# Antibody substitutions against a DUF7674 domain-containing protein

The target is a DUF7674 domain-containing protein from Candidatus Paracaedibacteraceae.

Target sequence: MSRFDFSKYCNDKLFATFPKLFKDDRYKKIIHETLGDPELTAHTIYEDVFFDYVFSLISEDSLKNKAEIKKAFELIEELANHEDIETRCVVDVSFIEPLLAKLKPTRDIEKYLGSKSLEMAREIGASMFGFNPITWEKEED

Starting antibody Fv, numbered sequentially along its heavy (H:) and light (L:) chains: VH: EVQLQQSGVELVRAGSSVKMSCKASGYTFTKFYMNWVKQRPGQGLEWIGYNLPSEDEIAYNEKFKGKTTLTVDKSSSTAYMQLRSLTSEDSAVYFCARGPYIEILRNFDYWGQGTTLTVSS VL: DIQMTQIPSSLSASLGDRVSISCRASQDIDEYLNWYQQKPDGTIKLLIYFTDVLQSGVPSRFSGSGSGTDYSLTISNLEQEDIATYFCQQGYSFPLTFGGGTKLEIK

Predicted complex (target, then binder):
Amino acid sequence: MSRFDFSKYCNDKLFATFPKLFKDDRYKKIIHETLGDPELTAHTIYEDVFFDYVFSLISEDSLKNKAEIKKAFELIEELANHEDIETRCVVDVSFIEPLLAKLKPTRDIEKYLGSKSLEMAREIGASMFGFNPITWEKEED
Amino acid sequence: EVQLQQSGVELVRAGSSVKMSCKASGYTFTKFYMNWVKQRPGQGLEWIGYNLPSEDEIAYNEKFKGKTTLTVDKSSSTAYMQLRSLTSEDSAVYFCARGPYIEILRNFDYWGQGTTLTVSS
Amino acid sequence: DIQMTQIPSSLSASLGDRVSISCRASQDIDEYLNWYQQKPDGTIKLLIYFTDVLQSGVPSRFSGSGSGTDYSLTISNLEQEDIATYFCQQGYSFPLTFGGGTKLEIK
């Protein structure tokens, strides 16, 4: 009997990669709630903490953030290739969806995502947002 | 409210065994690490090991392998520690302590009140 | 095993004082350092985790700092209830290990 705890796995991976998040005033409350409540899923942490953090680095548009941003998308690609479907779903729903919703211009997503996560983004972009998967432009009507 | 309630004082003879308990309430017992810590006067605190009940996972400090057995009863939310072949070196206060759901932090956020073990010759 | 050395082993201070307790690890523990308070009745609680993150419900007069091998706990504006023994503990590698403790008394 396997009870793969994808939320524990995803959250452990995130905090091992970015331990500085424990000290970030923006996220302390959410992270503290996770420490005391295993019912909070990786979806909450990945969207409200990890995505928000990475997007803030992208929005800052500083060369000093390049290594940190690269490290973040390497983690996303690792999880996108994971054998567990719920783990891949965290990437899909709680990172790639908000990225597609907020990143401008949308085509810049190709600069960040690796092969597997980009494949996911093209599918989600087309099906949920109406984006052309080659140009990333939104089709009307 | 998180509470860890430990069993009462133990006075036992050298060479025997003892089994003490730690009953958890106020949280999802199986999802958190349950640790045991030994405190001797002048020796400070020593980590013994843990159970993670949801994964049936057990870890021991190598120093305590062979001396201790850590078990849990999921249905009663109770952790147990058995000490065998008792000597005066085993006289101490023993604490159970909850570890966080997120493994990397490896702290002890709630503690039982301690069980005092005295081993007589 | 990572050895944790606490200095001082005991400390006597006055109400309202600012005191600091040092904790040194035998190797870099990458800020995975926690602090505990043990009251005279034997009860233990977590004060600070990951070097400087204050546990919920702990007064802000407690603070932590450090990096690498060297860490400290600072208590400002000392109060009577702060009479306790304080322990550091590394969470970097198994086995988890504690410092020898610092007994704080109010004179």
């Amino acid at each position: 009997m396997s009870r793969f705890d994808f939320s524990k796995y995803c959250n452990d991976k995130l905090f091992a990669t970015f331990p500085k998040l424990f000290k970030d005033d923006r996220y302390k409350k959410i992270i503290h709630e996770t420490l005391g409540d295993p019912e909070l899923t990786a979806h909450t942490i990945y969207e409200d903490v990890f995505f928000d953090y990475v997007f803030s680095l992208i929005s800052e548009d500083s060369l000093k953030n390049k290594a940190e941003i690269k490290k973040a998308f390497e983690l996303i690609e690792e999880l996108a290739n994971h054998e567990d479907i719920e783990t891949r779903c965290v990437v899909d729903v709680s990172f790639i969806e908000p990225l597609l919703a907020k990143l401008k211009p949308t085509r810049d997503i190709e600069k960040y995502l690796g092969s597997k996560s980009l494949e996911m983004a093209r599918e989600i972009g087309a099906s949920m947002f109406g984006f052309n998967p080659i140009t990333w432009e939104k089709e009307e009507d | 409210e998180v509470q860890l309630q430990q069993s009462g004082v133990e006075l036992v003879r050298a060479g025997s065994s003892v089994k003490m308990s730690c009953k958890a309430s106020g949280y999802t017992f199986t999802k958190f690490y349950m640790n045991w810590v030994k405190q001797r006067p002048g020796q400070g605190l020593e980590w013994i090991g843990y159970n993670l009940p949801s994964e049936d996972e057990i870890a021991y400090n190598e120093k305590f392998k062979g001396k201790t057995t850590l078990t849990v009863d999921k249905s009663s939310s109770t952790a147990y520690m058995q000490l065998r072949s008792l000597t005066s070196e085993d006289s101490a206060v023993y604490f159970c302590a909850r570890g966080p759901y997120i493994e990397i932090l490896r702290n002890f956020d709630y503690w039982g009140q301690g069980t005092t073990l005295t081993v007589s010759s | 095993d990572i050895q944790m050395t606490q200095i001082p082993s005991s400390l006597s201070a006055s109400l309202g004082d600012r005191v600091s307790i040092s904790c040194r690890a035998s190797q870099d523990i990458d800020e995975y350092l926690n602090w505990y308070q043990q009251k005279p009745d034997g009860t233990i609680k977590l004060l600070i985790y990951f070097t400087d993150v204050l546990q919920s419900g702990v007064p802000s007069r407690f603070s932590g700092s450090g990096s690498g091998t060297d860490y400290s706990l600072t208590i400002s504006n000392l109060e009577q209830e702060d009479i306790a023994t304080y322990f550091c503990q590394q969470g970097y590698s198994f086995p988890l290990t504690f410092g020898g403790g610092t007994k704080l008394e109010i004179k």

All structures and effects described here are computed predictions, untested by experiment.

## Round 1

L:p.Tyr32Trp, in CDR-L1, is predicted to improve binding greatly. The tyrosine only grazes target Pro19, whereas tryptophan rests against it, and L:Val53 gains contact with target Lys23. The broader indole probably covers the nonpolar proline ring more fully. This becomes the best design so far.

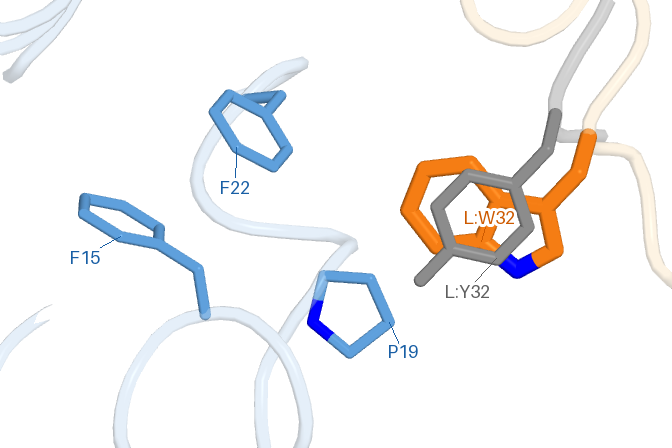
L:p.Tyr32Trp near target Phe15, Pro19 and Phe22, with the old side chain gray, the new one orange and target residues blue. The close-ups each come from a single predicted structure, whose polar contacts are dashed; the text counts only contacts that most of the models share.

## Round 2

H:p.Thr28Asn/L:p.Phe50Gln is predicted to impair binding severely and is discarded. In CDR-L2, L:Phe50 lies against target Pro19, Phe22 and Lys23, with a backbone hydrogen bond to Lys23; glutamine keeps only the Phe22 contact. CDR-H1 position 28 loses a marginal contact, while L:Tyr49 gains target His32. Losing the aromatic ring is the likelier cause, though it is not isolated.

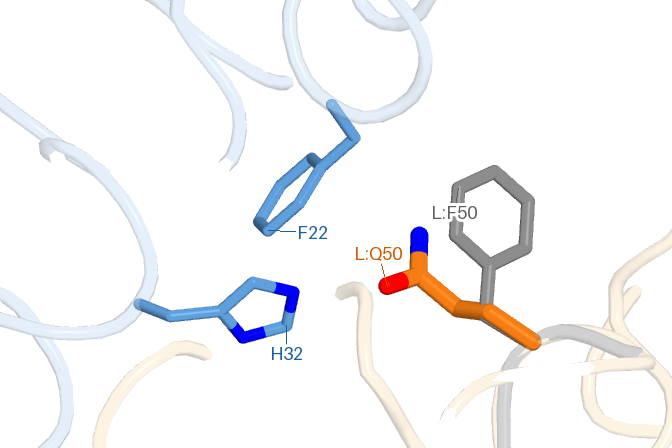
L:p.Phe50Gln near target Phe22 and His32, with the old binder superimposed on the new pose.

## Round 3

The prediction for H:p.Leu52Phe/H:p.Glu103Asp is impaired binding, so neither substitution stays. Phenylalanine brings CDR-H2 against target Lys8, and the shorter acid in CDR-H3 preserves the backbone hydrogen bond to target Asp12. Elsewhere, H:Ile104 gains target Ala16 and H:Phe32 loses target Pro38. These mixed changes do not clearly explain the decline.

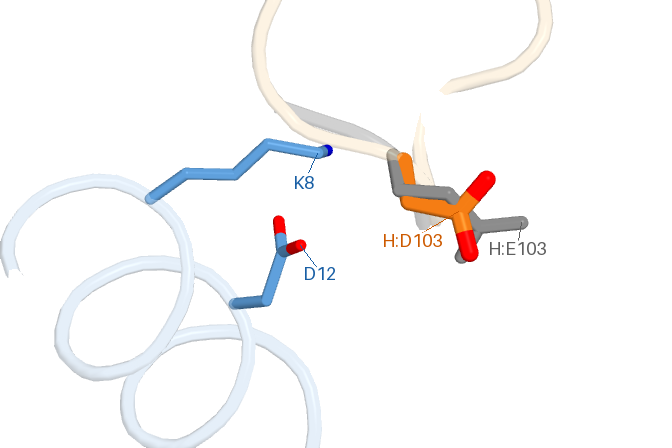
H:p.Glu103Asp beside target Lys8 and Asp12.

## Round 4

H:p.Phe32Tyr/H:p.Glu55Tyr/H:p.Ile102Val is predicted to impair binding and is dropped. In CDR-H2, H:Tyr55 replaces an acid close to target Asp5, hydrogen-bonding to that residue's backbone and contacting Lys8. In CDR-H3, valine retains target Phe15 and Leu35. However, H:Tyr32 in CDR-H1 merely brushes target Leu35 and Pro38, where phenylalanine sat snugly. Looser packing may outweigh the relief of charge repulsion.

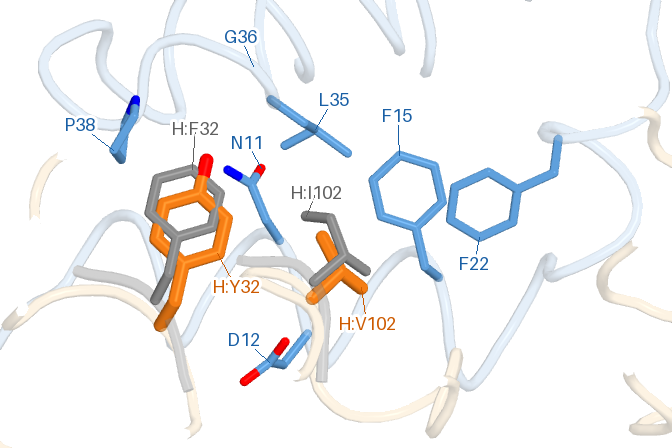
H:p.Ile102Val and H:p.Phe32Tyr amid target residues including Phe15, Leu35 and Pro38.

## Round 5

With H:p.Tyr33Ser/H:p.Ile102Leu/L:p.Tyr49Gly, predicted binding is greatly impaired, and the set is rejected. Beforehand, H:Tyr33 in CDR-H1 hydrogen-bonds to target Lys8, H:Ile102 meets Phe15 and Leu35, and the framework residue L:Tyr49 skims Leu35. The variant cannot be placed reliably on the target, so its contacts are unknown. Removing two rings while reshaping a hydrophobic side chain may cost too much support.

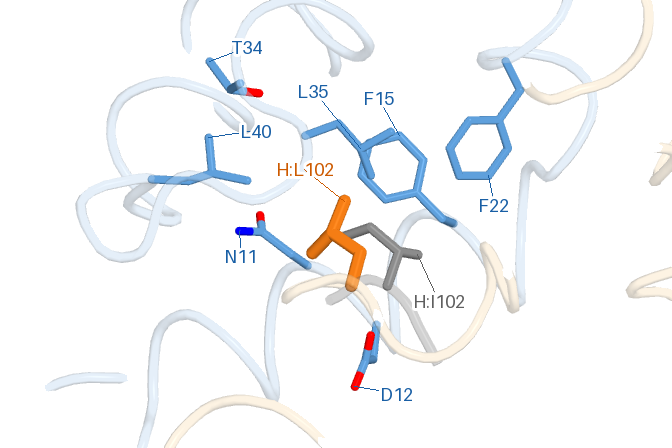
H:p.Ile102Leu near target Asn11, Phe15, Phe22 and Leu35.

## Round 6

H:p.Thr28Asn/H:p.Lys31Tyr, both in CDR-H1, is predicted to improve binding. Position 31 gives up a salt bridge with target Asp5, and its new ring lies along the target loop at Pro38 and Glu39. H:Asn28 makes no lasting contact, but H:Tyr101 gains target Leu35 and H:Ile102 gains Phe22. Added packing may more than repay the lost charge pair. Both substitutions join L:Trp32 in the best design so far.

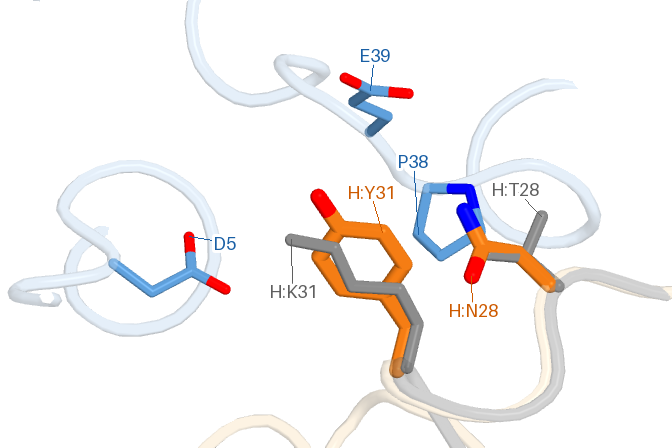
H:p.Lys31Tyr and H:p.Thr28Asn near target Asp5, Pro38 and Glu39.

## Round 7

Improved binding is predicted for H:p.Leu52Tyr/H:p.Gly99Arg/H:p.Pro100Tyr, and all three are carried forward. In CDR-H3, H:Tyr100 reaches His32 and Leu35 on a target helix that the proline did not engage. H:Tyr52 maintains contact with target Lys8, while position 99 has no stable partner before or after.

Nearby, H:Asn28 gains target Pro38, and H:Tyr101 trades a hydrogen bond to the Lys8 backbone for one to Asn11. H:Tyr31 loses target Glu39 and H:Phe32 loses Pro38. The new aromatic contact plausibly helps, but credit belongs to the set.

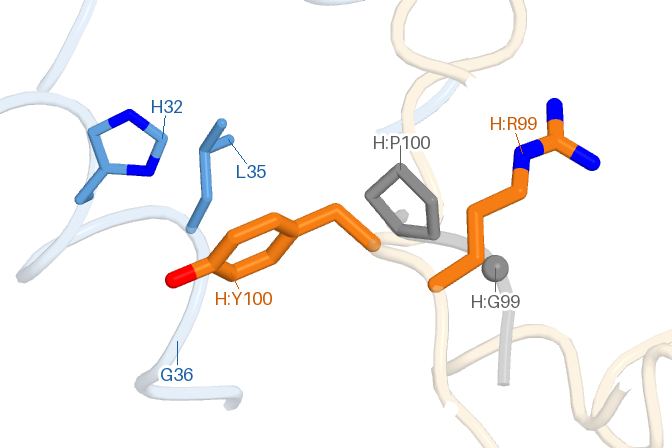
H:p.Pro100Tyr and H:p.Gly99Arg near target His32, Leu35 and Gly36.

## Round 8

H:p.Tyr31Leu/H:p.Ile102Gln/H:p.Leu105Ile is predicted to impair binding sharply and is set aside. The original side chains contact, respectively, target Pro38, the Asn11–Phe15–Leu35 patch, and Phe22. No dependable arrangement of the new complex emerges. A polar amide may suit that largely hydrophobic patch poorly, although the other two substitutions could contribute.

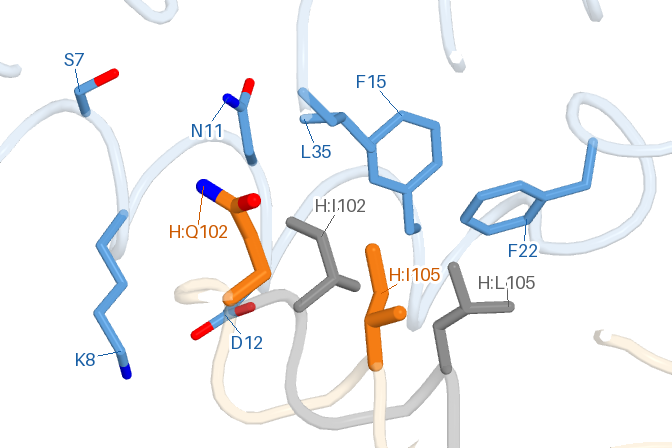
H:p.Ile102Gln and H:p.Leu105Ile near target Asn11, Phe15, Phe22 and Leu35.

## Round 9

H:p.Ser54Arg/L:p.Val53Gln leaves predicted binding essentially unchanged and is not adopted. In CDR-H2, arginine turns a faint contact with target Asp5 into a salt bridge. In CDR-L2, glutamine keeps valine's contact with target Lys23 and adds a hydrogen bond to Lys28. Such polar pairs may barely offset the cost of shedding water and fixing flexible side chains.

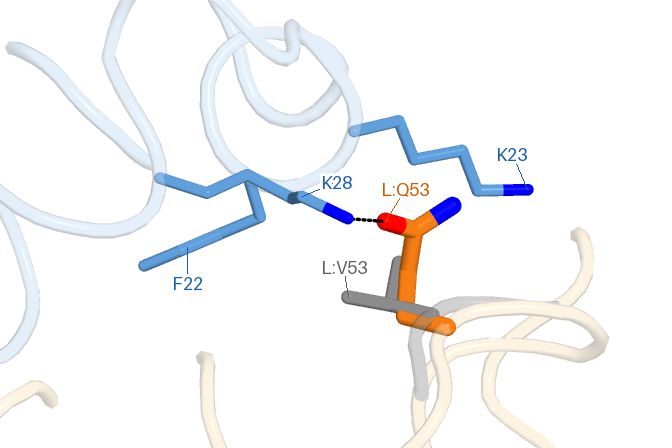
L:p.Val53Gln beside target Phe22, Lys23 and Lys28.

## Round 10

L:p.Glu31Lys/L:p.Phe50Leu is predicted to impair binding substantially, so the best design so far stands. L:Glu31 in CDR-L1 forms salt bridges with target Lys20 and Lys23; lysine removes both and puts positive charge beside Lys23. L:Leu50 retains packing with target Pro19, Phe22 and Lys23 but loses Lys20 and the backbone hydrogen bond. Both charge reversal and reduced coverage probably matter.

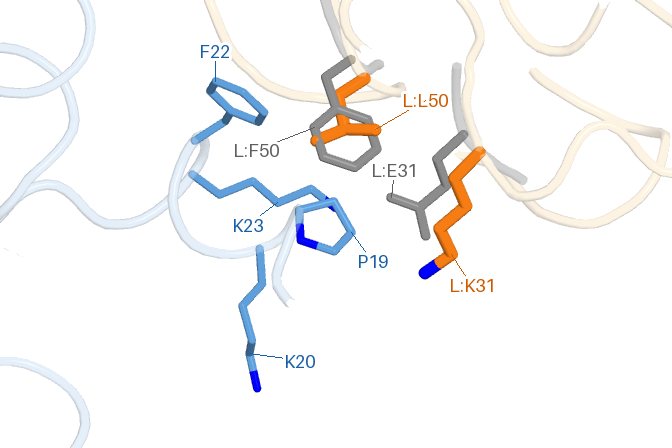
L:p.Phe50Leu and L:p.Glu31Lys facing target Pro19, Lys20, Phe22 and Lys23.

## Round 11

Reverting two positions with H:p.Tyr52Leu/H:p.Tyr100Pro is predicted to impair binding. Leucine scarcely reaches target Lys8, and proline gives up His32 and Leu35. H:Asn28 loses target Pro38, while H:Tyr101 exchanges hydrogen bonds with Lys8 and Asn11 for one with Asp5. Because H:Arg99 remains, it cannot alone account for the gain in round 7. At least one tyrosine appears to contribute, and both stay.

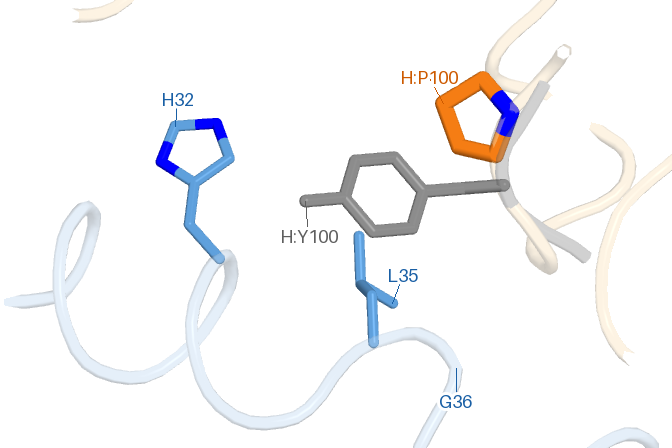
H:p.Tyr100Pro near target His32, Leu35 and Gly36.

## Round 12

For H:p.Asn28Phe, predicted binding is about the same. Either side chain contacts target Pro38, and L:Phe50 loses its contact with target Lys20. The larger ring finds no additional partner, suggesting that extra bulk offers little here. Asparagine is retained.

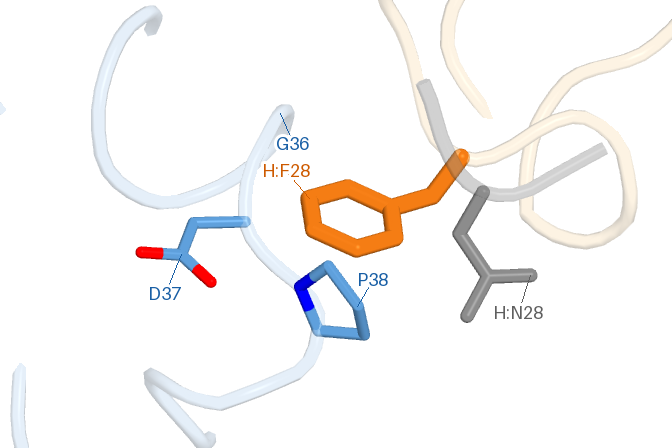
H:p.Asn28Phe beside target Gly36, Asp37 and Pro38.

## Round 13

H:p.Phe32Ala/H:p.Tyr52His/L:p.Tyr49Gly is predicted to impair binding greatly and is not kept. Before substitution, H:Phe32 rests on target Gly36, H:Tyr52 lies against Lys8, and L:Tyr49 both stacks against and hydrogen-bonds to His32. The variant's placement is too uncertain to interpret. Shrinking three aromatic side chains probably removes needed surface. L:Gly49 also features in round 5, but is never tested alone.

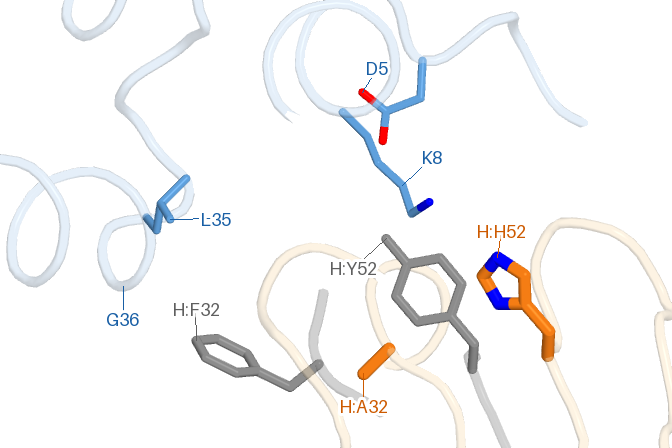
H:p.Tyr52His and H:p.Phe32Ala near target Asp5, Lys8, Leu35 and Gly36.

## Round 14

On its own, H:p.Ile102Arg is predicted to impair binding severely. Isoleucine fits against target Asn11, Phe15 and Leu35, whereas the arginine variant has no reliable binding geometry. A long, charged side chain probably cannot fit this mostly nonpolar patch. Isoleucine stays. Even the variants carrying valine or leucine fare worse, though their accompanying substitutions obscure the cause.

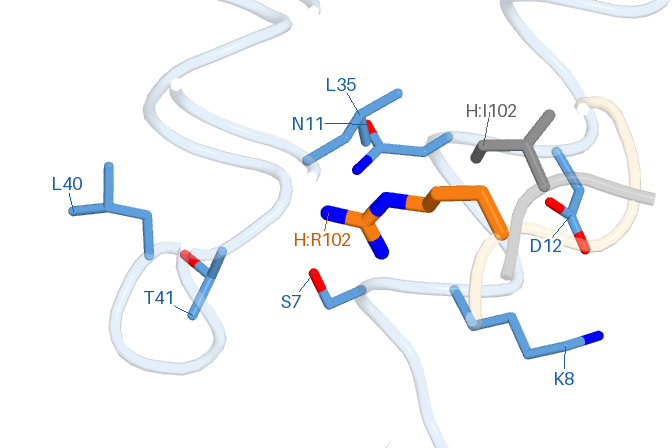
H:p.Ile102Arg amid target residues including Lys8, Asn11, Asp12 and Leu35.

## Round 15

A large impairment of binding is predicted for H:p.Tyr31Leu/H:p.Tyr33Val/L:p.Tyr49Asn, which is discarded. H:Leu31 still meets target Pro38, but H:Val33 loses the hydrogen bond to Lys8 and L:Asn49 no longer engages His32. H:Tyr101 also loses its backbone hydrogen bond to target Lys8. The shorter side chains at H:33 and L:49 probably cannot reach their former partners, though their separate costs are unknown.

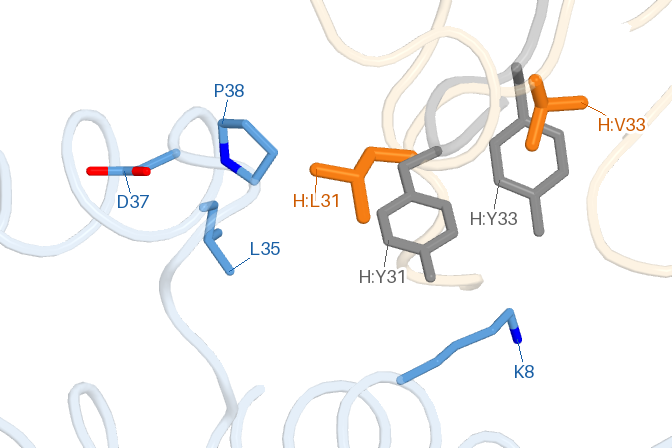
H:p.Tyr31Leu and H:p.Tyr33Val near target Lys8, Leu35, Asp37 and Pro38.

## The final design

The best design overall comes from round 7 and carries H:p.Thr28Asn/H:p.Lys31Tyr/H:p.Leu52Tyr/H:p.Gly99Arg/H:p.Pro100Tyr/L:p.Tyr32Trp. It is predicted to improve binding greatly over the start, with a confidently modelled interface.

Final sequence: VH: EVQLQQSGVELVRAGSSVKMSCKASGYNFTYFYMNWVKQRPGQGLEWIGYNYPSEDEIAYNEKFKGKTTLTVDKSSSTAYMQLRSLTSEDSAVYFCARRYYIEILRNFDYWGQGTTLTVSS VL: DIQMTQIPSSLSASLGDRVSISCRASQDIDEWLNWYQQKPDGTIKLLIYFTDVLQSGVPSRFSGSGSGTDYSLTISNLEQEDIATYFCQQGYSFPLTFGGGTKLEIK

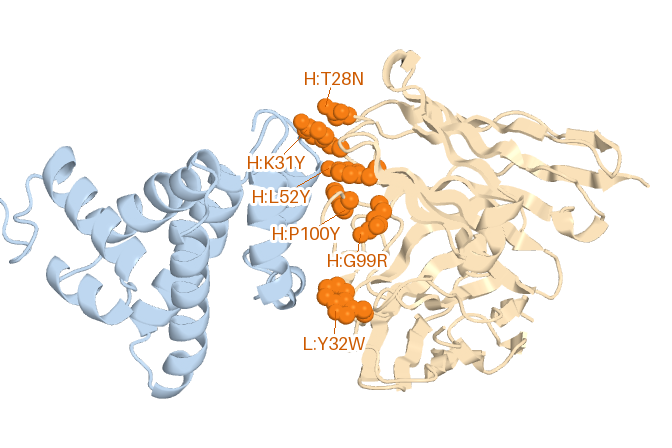
The final complex, with the target pale blue, the binder pale orange and side chains that differ from the start as orange spheres.

## What this target wants

The predictions favor a hydrophobic CDR-H3 core, with H:Ile102 and H:Ile104 on target Phe15 and H:Leu105 on Phe22. Aromatic side chains surround it. L:Trp32, the only gain traced to a single substitution, joins L:Phe50 over target Pro19 and Phe22. H:Tyr100 and L:Tyr49 meet target His32; H:Tyr33, H:Tyr52 and H:Tyr101 engage Lys8; and H:Tyr31 and H:Phe32 cover Pro38 and Gly36.

The favored charge pattern places acids, L:Glu31 and L:Asp52, opposite the target's Lys20–Lys23 patch. Extra polar contacts from H:54 and L:53, or added bulk at H:28, bring no predicted advantage. The predictions argue against arginine at H:102 and, on the evidence of combined substitutions, against positive charge at L:31 or smaller side chains in place of the contacting aromatic rings.